Client: The target is PTS lactose/cellobiose transporter subunit IIA from Coriobacteriales: MTQNEAQAISLEIIANAGDAFSNFYQAIHSAREGNFNEADRLVEEGKKALNEAHNAQTRMLTEEAQGKDVPVGIIVAHSQDHLMSAILFECVAKEFILLYREKFQTAENQVVSKEVTS

The starting nanobody, numbered sequentially along its chain, is: QVQLQESGGGLVQAGGSLRLSCAASGNISNIELMGWYRQAPGKEREFVAGIWGDIIGYADSVKGRFTISRDNAKNTVYLQMNSLKPEDTAVYYCAANDALTRLNYWGQGTQVTVSS

Predicted complex (target, then binder):
């Protein structure tokens, strides 16, 4: 694999990881507003983008597993931190969505309790 | 906050050429990677080309036909599309990645239609 090829794949990883990260970010915001159908859709879009970033990374891993040289420079390393950040953020976004679901459920339960006692 | 405005899309016959432009404005000091994605009807959005300084990358399907470039004085990225095929028909989106927040900013998209 040439240096230019590794750099090009690294840009593809960063681009797709950024797409994933942005979808997860928006999913949390949708959940905060109580729009859980949109939040779930955004998580699915983010997972698709993350899979594309992983597929790009796999092209480099496949070359290395075949015994070919894969040039490692700062841009290759930088692409890995974007990918890892997006992977972690998926987990965090799902936890925030669960918290917001519970928050909205608790608020509904309190409203029902007041109506019963009035 | 970053705004991206695409232009240059349209209808073209197979074998023809188009040049897309994407002008960036707003708080662009942390924008490193800019590039192009496309989405055909019923398909996933896919990476087309990216530019970061002198580093350039292309998807395999467009190598040798498309050229990405940047004019830093205008904060504008271009996509020169040559030898267009019907398979290139899609909405083309400009994207920019913020190095600090890790977020992408997207343009509204511009339609490219390649007739056979």
């Amino acid at each position: 694999m040439t240096q230019n090829e590794a750099q090009a794949i690294s840009l593809e990883i960063i681009a797709n990881a950024g797409d994933a990260f942005s979808n997860f970010y928006q999913a949390i915001h949708s959940a905060r507003e109580g729009n859980f159908n949109e939040a779930d859709r955004l998580v699915e879009e983010g997972k698709k983008a993350l899979n594309e970033a992983h597929n790009a990374q796999t092209r480099m891993l496949t070359e290395e597993a075949q015994g070919k040289d894969v040039p490692v420079g700062i841009i290759v390393a930088h692409s890995q931190d974007h990918l890892m950040s997006a992977i972690l953020f998926e987990c965090v976004a799902k936890e925030f969505i669960l918290l917001y679901r519970e928050k909205f459920q608790t608020a509904e339960n309190q409203v029902v309790s007041k109506e019963v006692t009035s | 906050q970053v705004q991206l405005q695409e232009s240059g899309g349209g209808l073209v016959q197979a074998g023809g050429s188009l040049r897309l432009s994407c002008a960036a404005s707003g708080n662009i000091s942390n924008i490193e990677l800019m590039g192009w994605y496309r989405q055909a009807p019923g398909k996933e959005r896919e990476f087309v080309a990216g530019i970061w300084g002198d580093i350039i990358g292309y998807a395999d399907s467009v190598k040798g036909r498309f050229t990405i470039s940047r004019d830093n004085a205008k904060n504008t990225v271009y996509l020169q599309m040559n030898s267009l095929k019907p398979e290139d028909t899609a909405v083309y989106y400009c994207a920019a990645n913020d190095a600090l927040t890790r977020l992408n900013y997207w343009g509204q998209g511009t339609q490219v239609t390649v007739s056979s």

Consultant: The structures and the effects on binding are all computed estimates, untested by experiment.

Client: Suppose the first trial changes the binder's isoleucine 56 to threonine and asparagine 104 to serine. Is that an upgrade?

Consultant: Yes, a predicted upgrade, making this the current lead. In CDR3, Ser104 trades a hydrogen bond to the target's Ala15 backbone for bonds to the Gly18 and Asp19 backbone, so a small polar group seems to suit this helix. Binder Glu32 also gains hydrogen bonds to target His78 and His82. Position 56, in CDR2, only grazes the target either way, though neither substitution is tested alone.

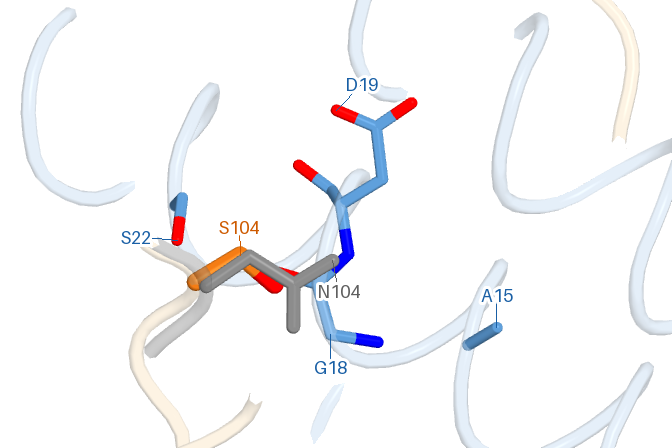
Asparagine 104 to serine near target Gly18, Asp19 and Ser22, with the old side chain gray, the new one orange and target residues blue. In every panel, a dashed line is a polar contact in that particular model; the discussion ignores those that don't recur across predictions.

Client: Might glycine 57 to asparagine, arginine 102 to tyrosine and serine 104 to glutamine bind more poorly?

Consultant: Yes, much poorer binding is expected. Previously, Arg102 forms a salt bridge with target Asp81, Ser104 bonds to the helix and Gly57 skims target Ala8 and Leu11. The variant has no reliable placement, so its contacts cannot explain the loss.

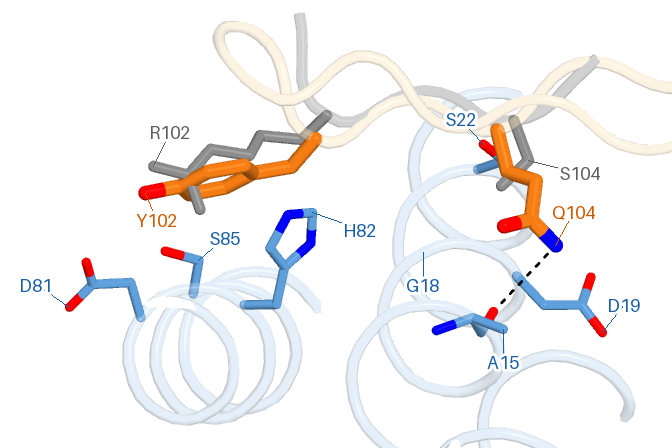
Arginine 102 to tyrosine and serine 104 to glutamine, with target Asp19, Ser22, Asp81 and His82.

Client: With isoleucine 55 to asparagine and arginine 102 to leucine, does the binder hold on as well?

Consultant: No, it is predicted to hold less well. Asn55 keeps target Gln7 but loses Leu11 and Ile75, hydrophobic partners better suited to isoleucine. Leu102 keeps target Phe21 but gives up His82 and the Asp81 salt bridge. Either loss could matter.

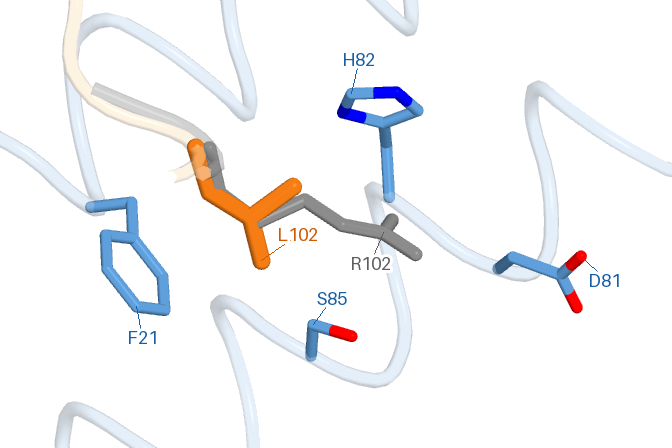
Arginine 102 to leucine, with target Phe21, Asp81 and His82.

Client: How do tryptophan 52 to leucine, tyrosine 58 to valine and arginine 102 to tryptophan look?

Consultant: Promising: predicted binding improves, and all three enter the current lead. Trp102 rests against target Phe21 without the salt bridge. Leu52 keeps only Leu11 of the target residues tryptophan covers, while Val58 newly brushes target Ala8. These sparser contacts hardly explain the gain, but binder Lys63 now pairs with target Glu5, and binder Phe47 reaches target Leu11, which may compensate.

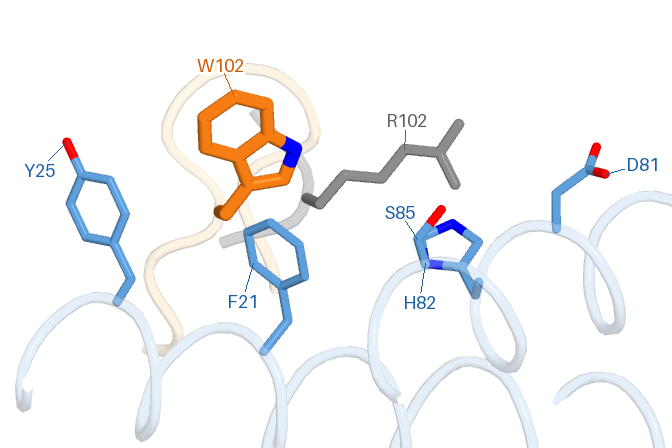
Arginine 102 to tryptophan, with target Phe21, Tyr25 and Asp81.

Client: Were the binder to carry glycine 50 to phenylalanine and tryptophan 102 to phenylalanine, how would it fare?

Consultant: Likely worse than the current lead. Phe102 adds target His82 and Ser85 to its Phe21 contact. Phe50, in CDR2, presses against target Leu11 and Ala15, where glycine hardly reaches, but framework Phe47 loses Ala15. The new ring may displace useful packing.

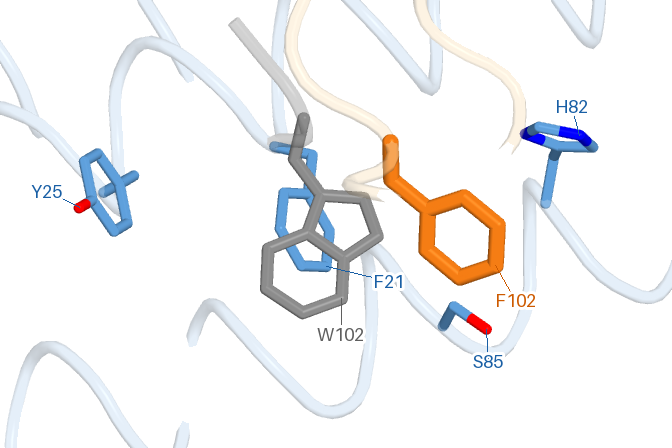
Tryptophan 102 to phenylalanine, with target Phe21, His82 and Ser85.

Client: Does a variant with leucine 33 to tyrosine and leucine 103 to methionine lose affinity?

Consultant: No, predicted affinity is roughly preserved, and the current lead stays. Tyr33, in CDR1, adds target Leu11 to its Ile14 and Ala15 contacts, just as binder Leu52 loses Leu11. Met103 keeps target Tyr25 and adds Ser22. The packing seems mostly redistributed.

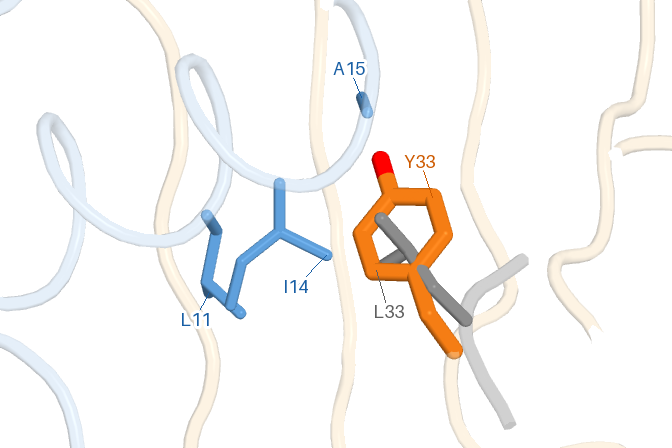
Leucine 33 to tyrosine, with target Leu11, Ile14 and Ala15.

Client: Suppose we swap leucine 33 to asparagine and threonine 101 to aspartate. Would that be an upgrade?

Consultant: Yes, the model favors it, and both join the current lead. Asn33 eases away from target Ile14 and Ala15, while binder Leu52 moves from Leu11 to Ile14. Binder Asn97 now bonds to the target's Ala15 backbone and lies against Gly18. Asp101 makes only a faint new contact with target Tyr25, so the benefit may come from neighbors settling differently.

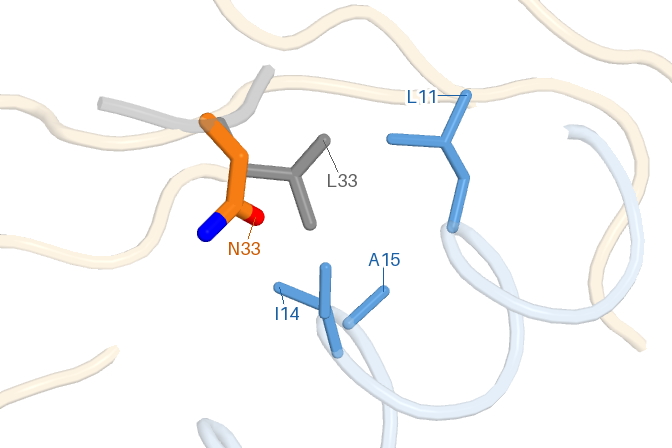
Leucine 33 to asparagine, with target Leu11, Ile14 and Ala15.

Client: Might isoleucine 55 to phenylalanine with tryptophan 102 to isoleucine weaken binding?

Consultant: Yes, weaker binding is expected. Phe55 meets the same target residues, Gln7 and Ile75. Trp102 spans target Phe21 and Tyr25 in the current lead, but the smaller Ile102 reaches only Tyr25. That loss, along with binder Asn97's hydrogen bond, may account for it.

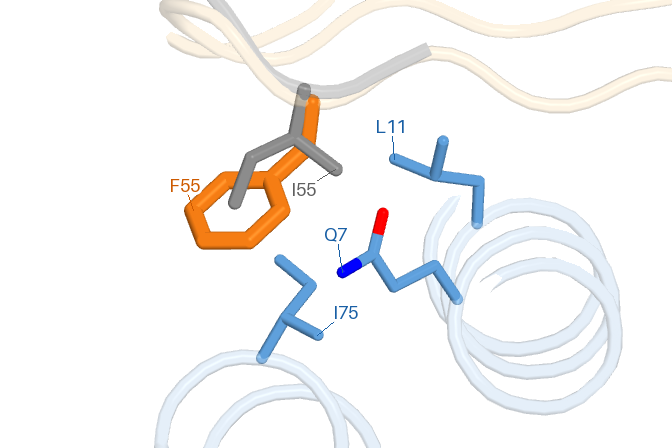
Isoleucine 55 to phenylalanine, with target Gln7, Leu11 and Ile75.

Client: Does it hold on as well with threonine 56 to serine, glycine 57 to histidine and leucine 103 to arginine?

Consultant: No, the predicted hold is far weaker. The binder shifts, with Ser56 leaving the target and His57 meeting target Asn4 and Ala8. Arg103 trades target Gln26 for Phe21 and Ser22, bringing a charge beside aromatic rings. Binder Lys63's salt bridge breaks, so the new contacts may come at the expense of the overall fit.

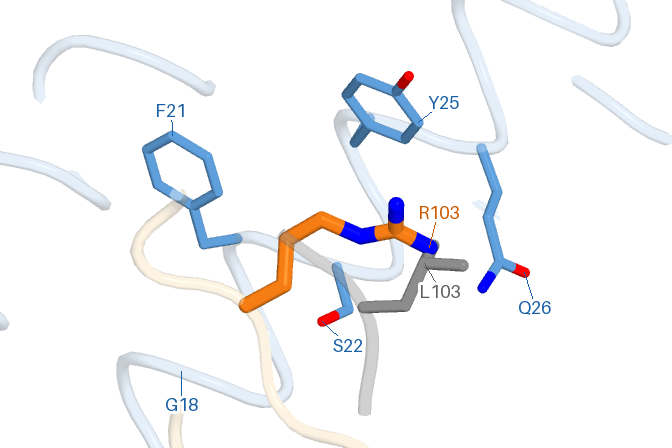
Leucine 103 to arginine, with target Phe21, Ser22, Tyr25 and Gln26.

Client: How do glutamate 32 to leucine and tryptophan 102 to tyrosine look for binding?

Consultant: Poor; modeled binding deteriorates. Leucine cannot make Glu32's hydrogen bonds to target His78 and His82, and only brushes them. Tyr102 keeps target Phe21 but loses Tyr25. The missing hydrogen bonds are a plausible cause, though not isolated.

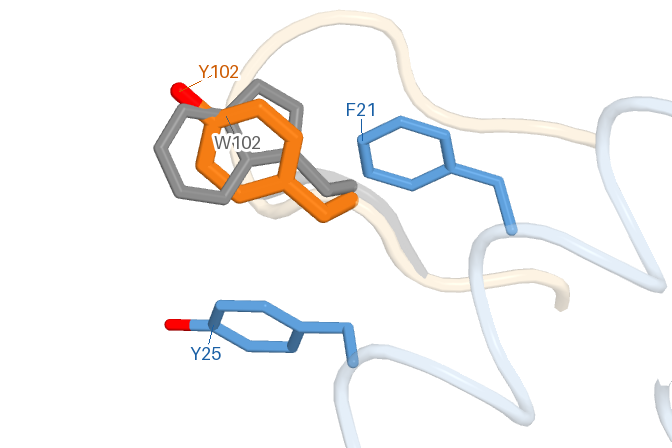
Tryptophan 102 to tyrosine, with target Phe21 and Tyr25.

Client: How would tryptophan 102 to arginine with leucine 103 to methionine fare?

Consultant: Likely on par with the current lead, which stays. Met103 preserves leucine's contacts with target Tyr25 and Gln26. Arg102 touches target Phe21 but not Tyr25, so spanning both rings is apparently not essential. Perhaps arginine's long, flat-ended side chain substitutes for tryptophan.

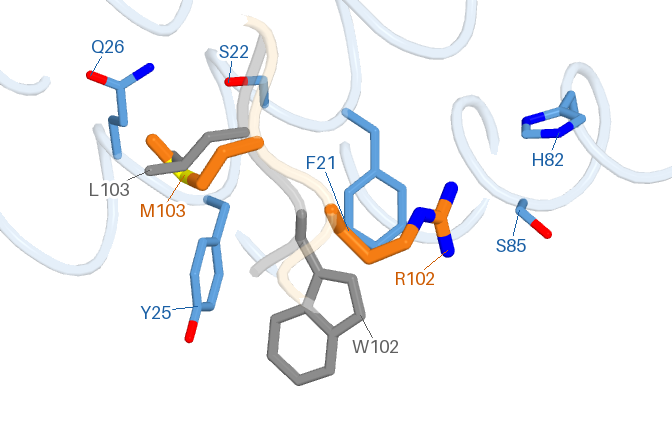
Tryptophan 102 to arginine and leucine 103 to methionine, with target Phe21, Tyr25 and Gln26.

Client: Do asparagine 33 to valine and glycine 50 to tyrosine cost affinity?

Consultant: Yes, a large loss is predicted. Val33 sits more firmly on target Ile14, which binder Leu52 loses. Tyr50 covers target Leu11, Glu12 and Ala15, while binder Phe47 loses Leu11 and Ala15. Both substitutions seem to compete with their neighbors for the same surface.

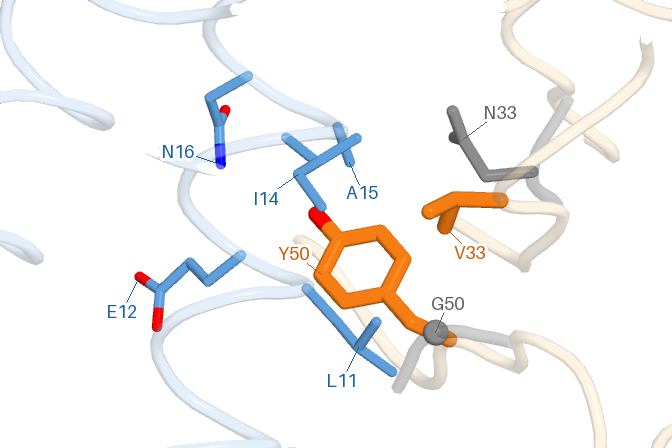
Glycine 50 to tyrosine and asparagine 33 to valine, with target Leu11, Glu12, Ile14 and Ala15.

Client: Suppose we try glycine 50 to valine and aspartate 101 to arginine. Is that an upgrade?

Consultant: No, a steep predicted downgrade. Position 101 only skims target Tyr25 with either charge. Val50 takes up target Leu11 and Ala15, and binder Phe47 again loses both. Even a modest side chain at 50 appears to crowd this spot.

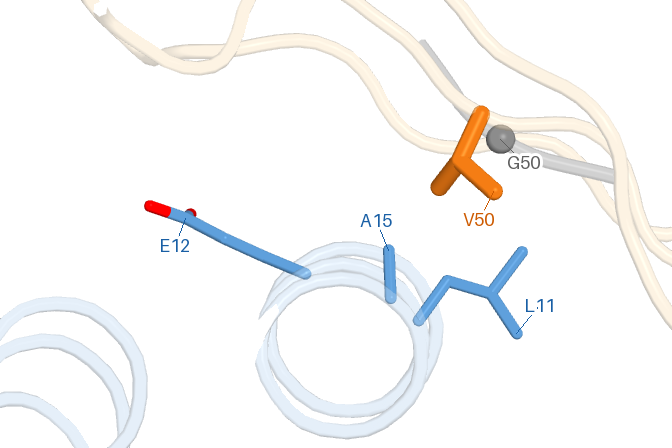
Glycine 50 to valine, with target Leu11, Glu12 and Ala15.

Client: Might threonine 56 to isoleucine, valine 58 to isoleucine and leucine 103 to phenylalanine bind more poorly?

Consultant: Yes, binding should be much poorer. Both isoleucines remain at the fringe, now grazing target Asn4, while Phe103 exchanges target Gln26 for Phe21. Binder Phe47 loses target Ala15, and the salt bridge to target Glu5 disappears. The added bulk may unsettle the interface.

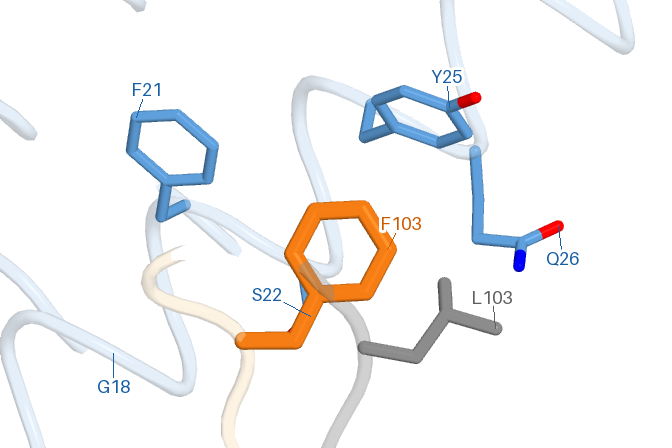
Leucine 103 to phenylalanine, with target Phe21, Tyr25 and Gln26.

Client: Does the hold survive threonine 56 to tyrosine, aspartate 101 to valine and serine 104 to tyrosine?

Consultant: It weakens in the prediction. Positions 56 and 101 remain marginal. Tyr104 replaces serine's side-chain hydrogen bonds to target Asp19 and Ser22 with packing against Ala15, Gly18 and Asp19. Binder Asn97 loses Ala15 and Gly18, suggesting that the ring takes its space.

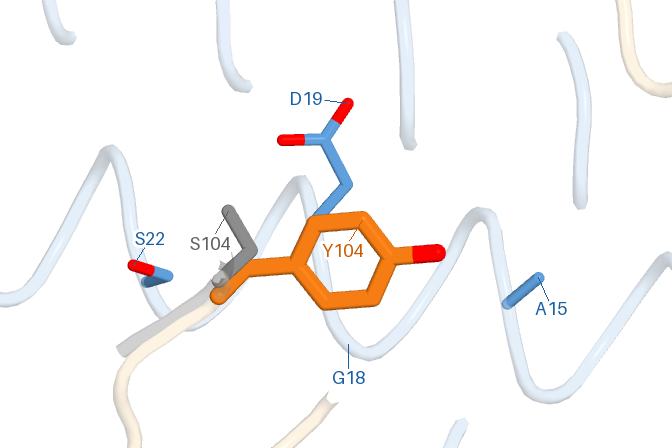
Serine 104 to tyrosine, with target Ala15, Gly18, Asp19 and Ser22.

Client: How do isoleucine 51 to valine and threonine 56 to aspartate look?

Consultant: Unremarkable, with predicted binding about unchanged, so neither is kept. Both positions only graze target Leu11 before and after, which probably explains the tolerance.

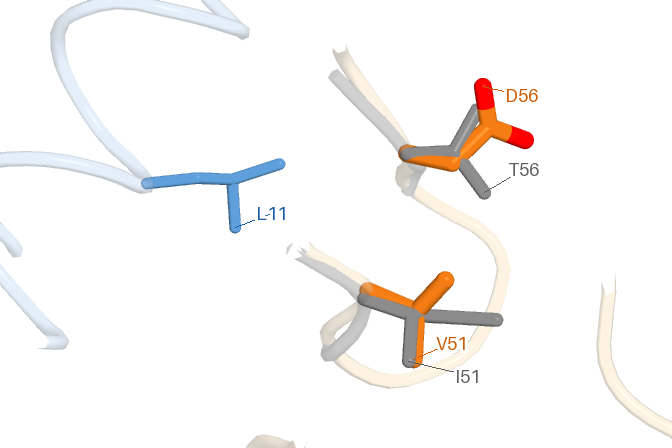
Isoleucine 51 to valine and threonine 56 to aspartate, with target Leu11.

Client: How would the binder fare with asparagine 33 to tyrosine, threonine 56 to isoleucine and serine 104 to aspartate?

Consultant: Likely far worse than the current lead. Asp104 loses serine's side-chain hydrogen bonds and puts a negative charge beside target Asp19, probably causing repulsion. Tyr33 leans on target Ala15, where binder Asn97 loses its hydrogen bond, and Ile56 stays peripheral. Tyr33 is tolerated in an earlier trial, so the charge is the stronger suspect.

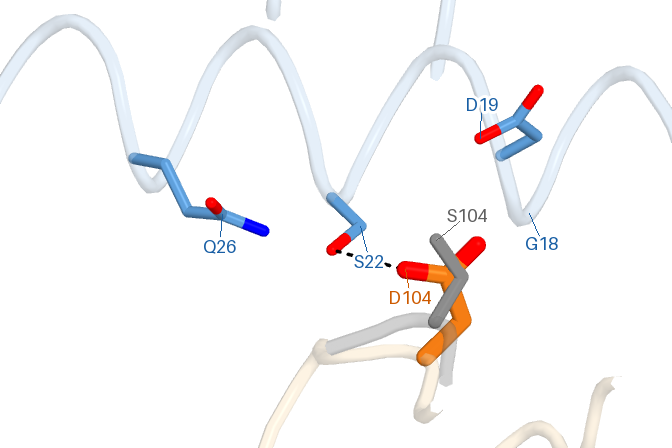
Serine 104 to aspartate, with target Gly18, Asp19 and Ser22.

Client: Is affinity lost with isoleucine 55 to methionine, threonine 56 to aspartate and glycine 57 to aspartate?

Consultant: Yes, predicted affinity falls sharply. Met55 adds target Leu11 to Gln7 and Ile75, and Asp56 still only skims the surface. Asp57 presses on target Ala8, and the salt bridge to target Glu5 goes. Every variant replacing Gly57 fares far worse, hinting at little room there, although each carries other substitutions.

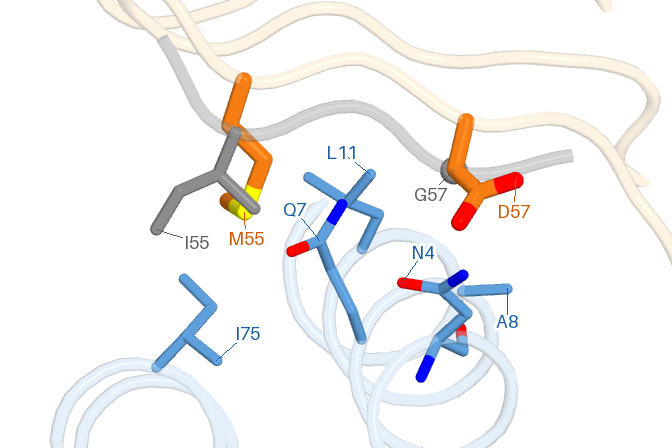
Isoleucine 55 to methionine and glycine 57 to aspartate, with target Gln7, Ala8, Leu11 and Ile75.

Client: Which design comes out best overall?

Consultant: The one from the seventh trial, with a confidently modeled interface and far better predicted binding than the start. It carries Asn33, Leu52, Thr56, Val58, Asp101, Trp102 and Ser104: QVQLQESGGGLVQAGGSLRLSCAASGNISNIENMGWYRQAPGKEREFVAGILGDITGVADSVKGRFTISRDNAKNTVYLQMNSLKPEDTAVYYCAANDALDWLSYWGQGTQVTVSS

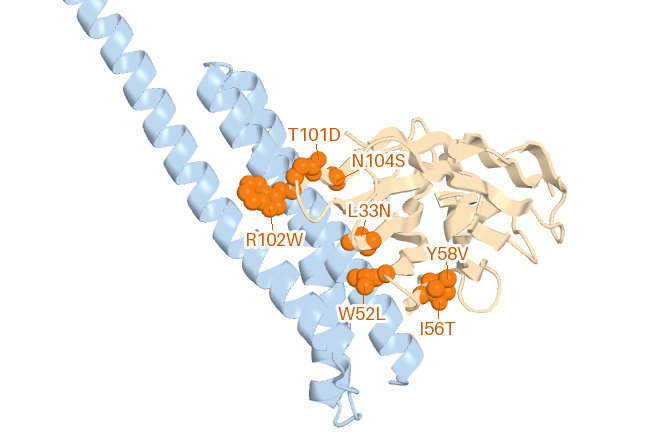
The final complex, with the target pale blue, the binder pale orange and side chains that differ from the start as orange spheres.

Client: What does this target want from a binder?

Consultant: The predictions favor a close fit along its helices, though the substitutions come in groups, so individual preferences are inferences. Hydrophobic binder residues carry the packing: Phe47 on target Leu11, Glu12 and Ala15, Leu52 on Ile14, and Ile55 on Gln7 and Ile75. Near target Phe21 and Tyr25, tryptophan or possibly arginine suits position 102, and leucine or methionine suits 103.

Polar partners complete the fit: binder Glu32 for target His78 and His82, Tyr37 for Asn16, Lys63 for Glu5, Asn97 for the Ala15 backbone, Ser104 for Asp19 and Ser22, and Trp106 for Asp19.

The predictions favor keeping glycine at binder positions 50 and 57, and avoiding bulk or negative charge at 104 and arginine or phenylalanine at 103. Extra contacts tend not to help when they displace a neighbor's.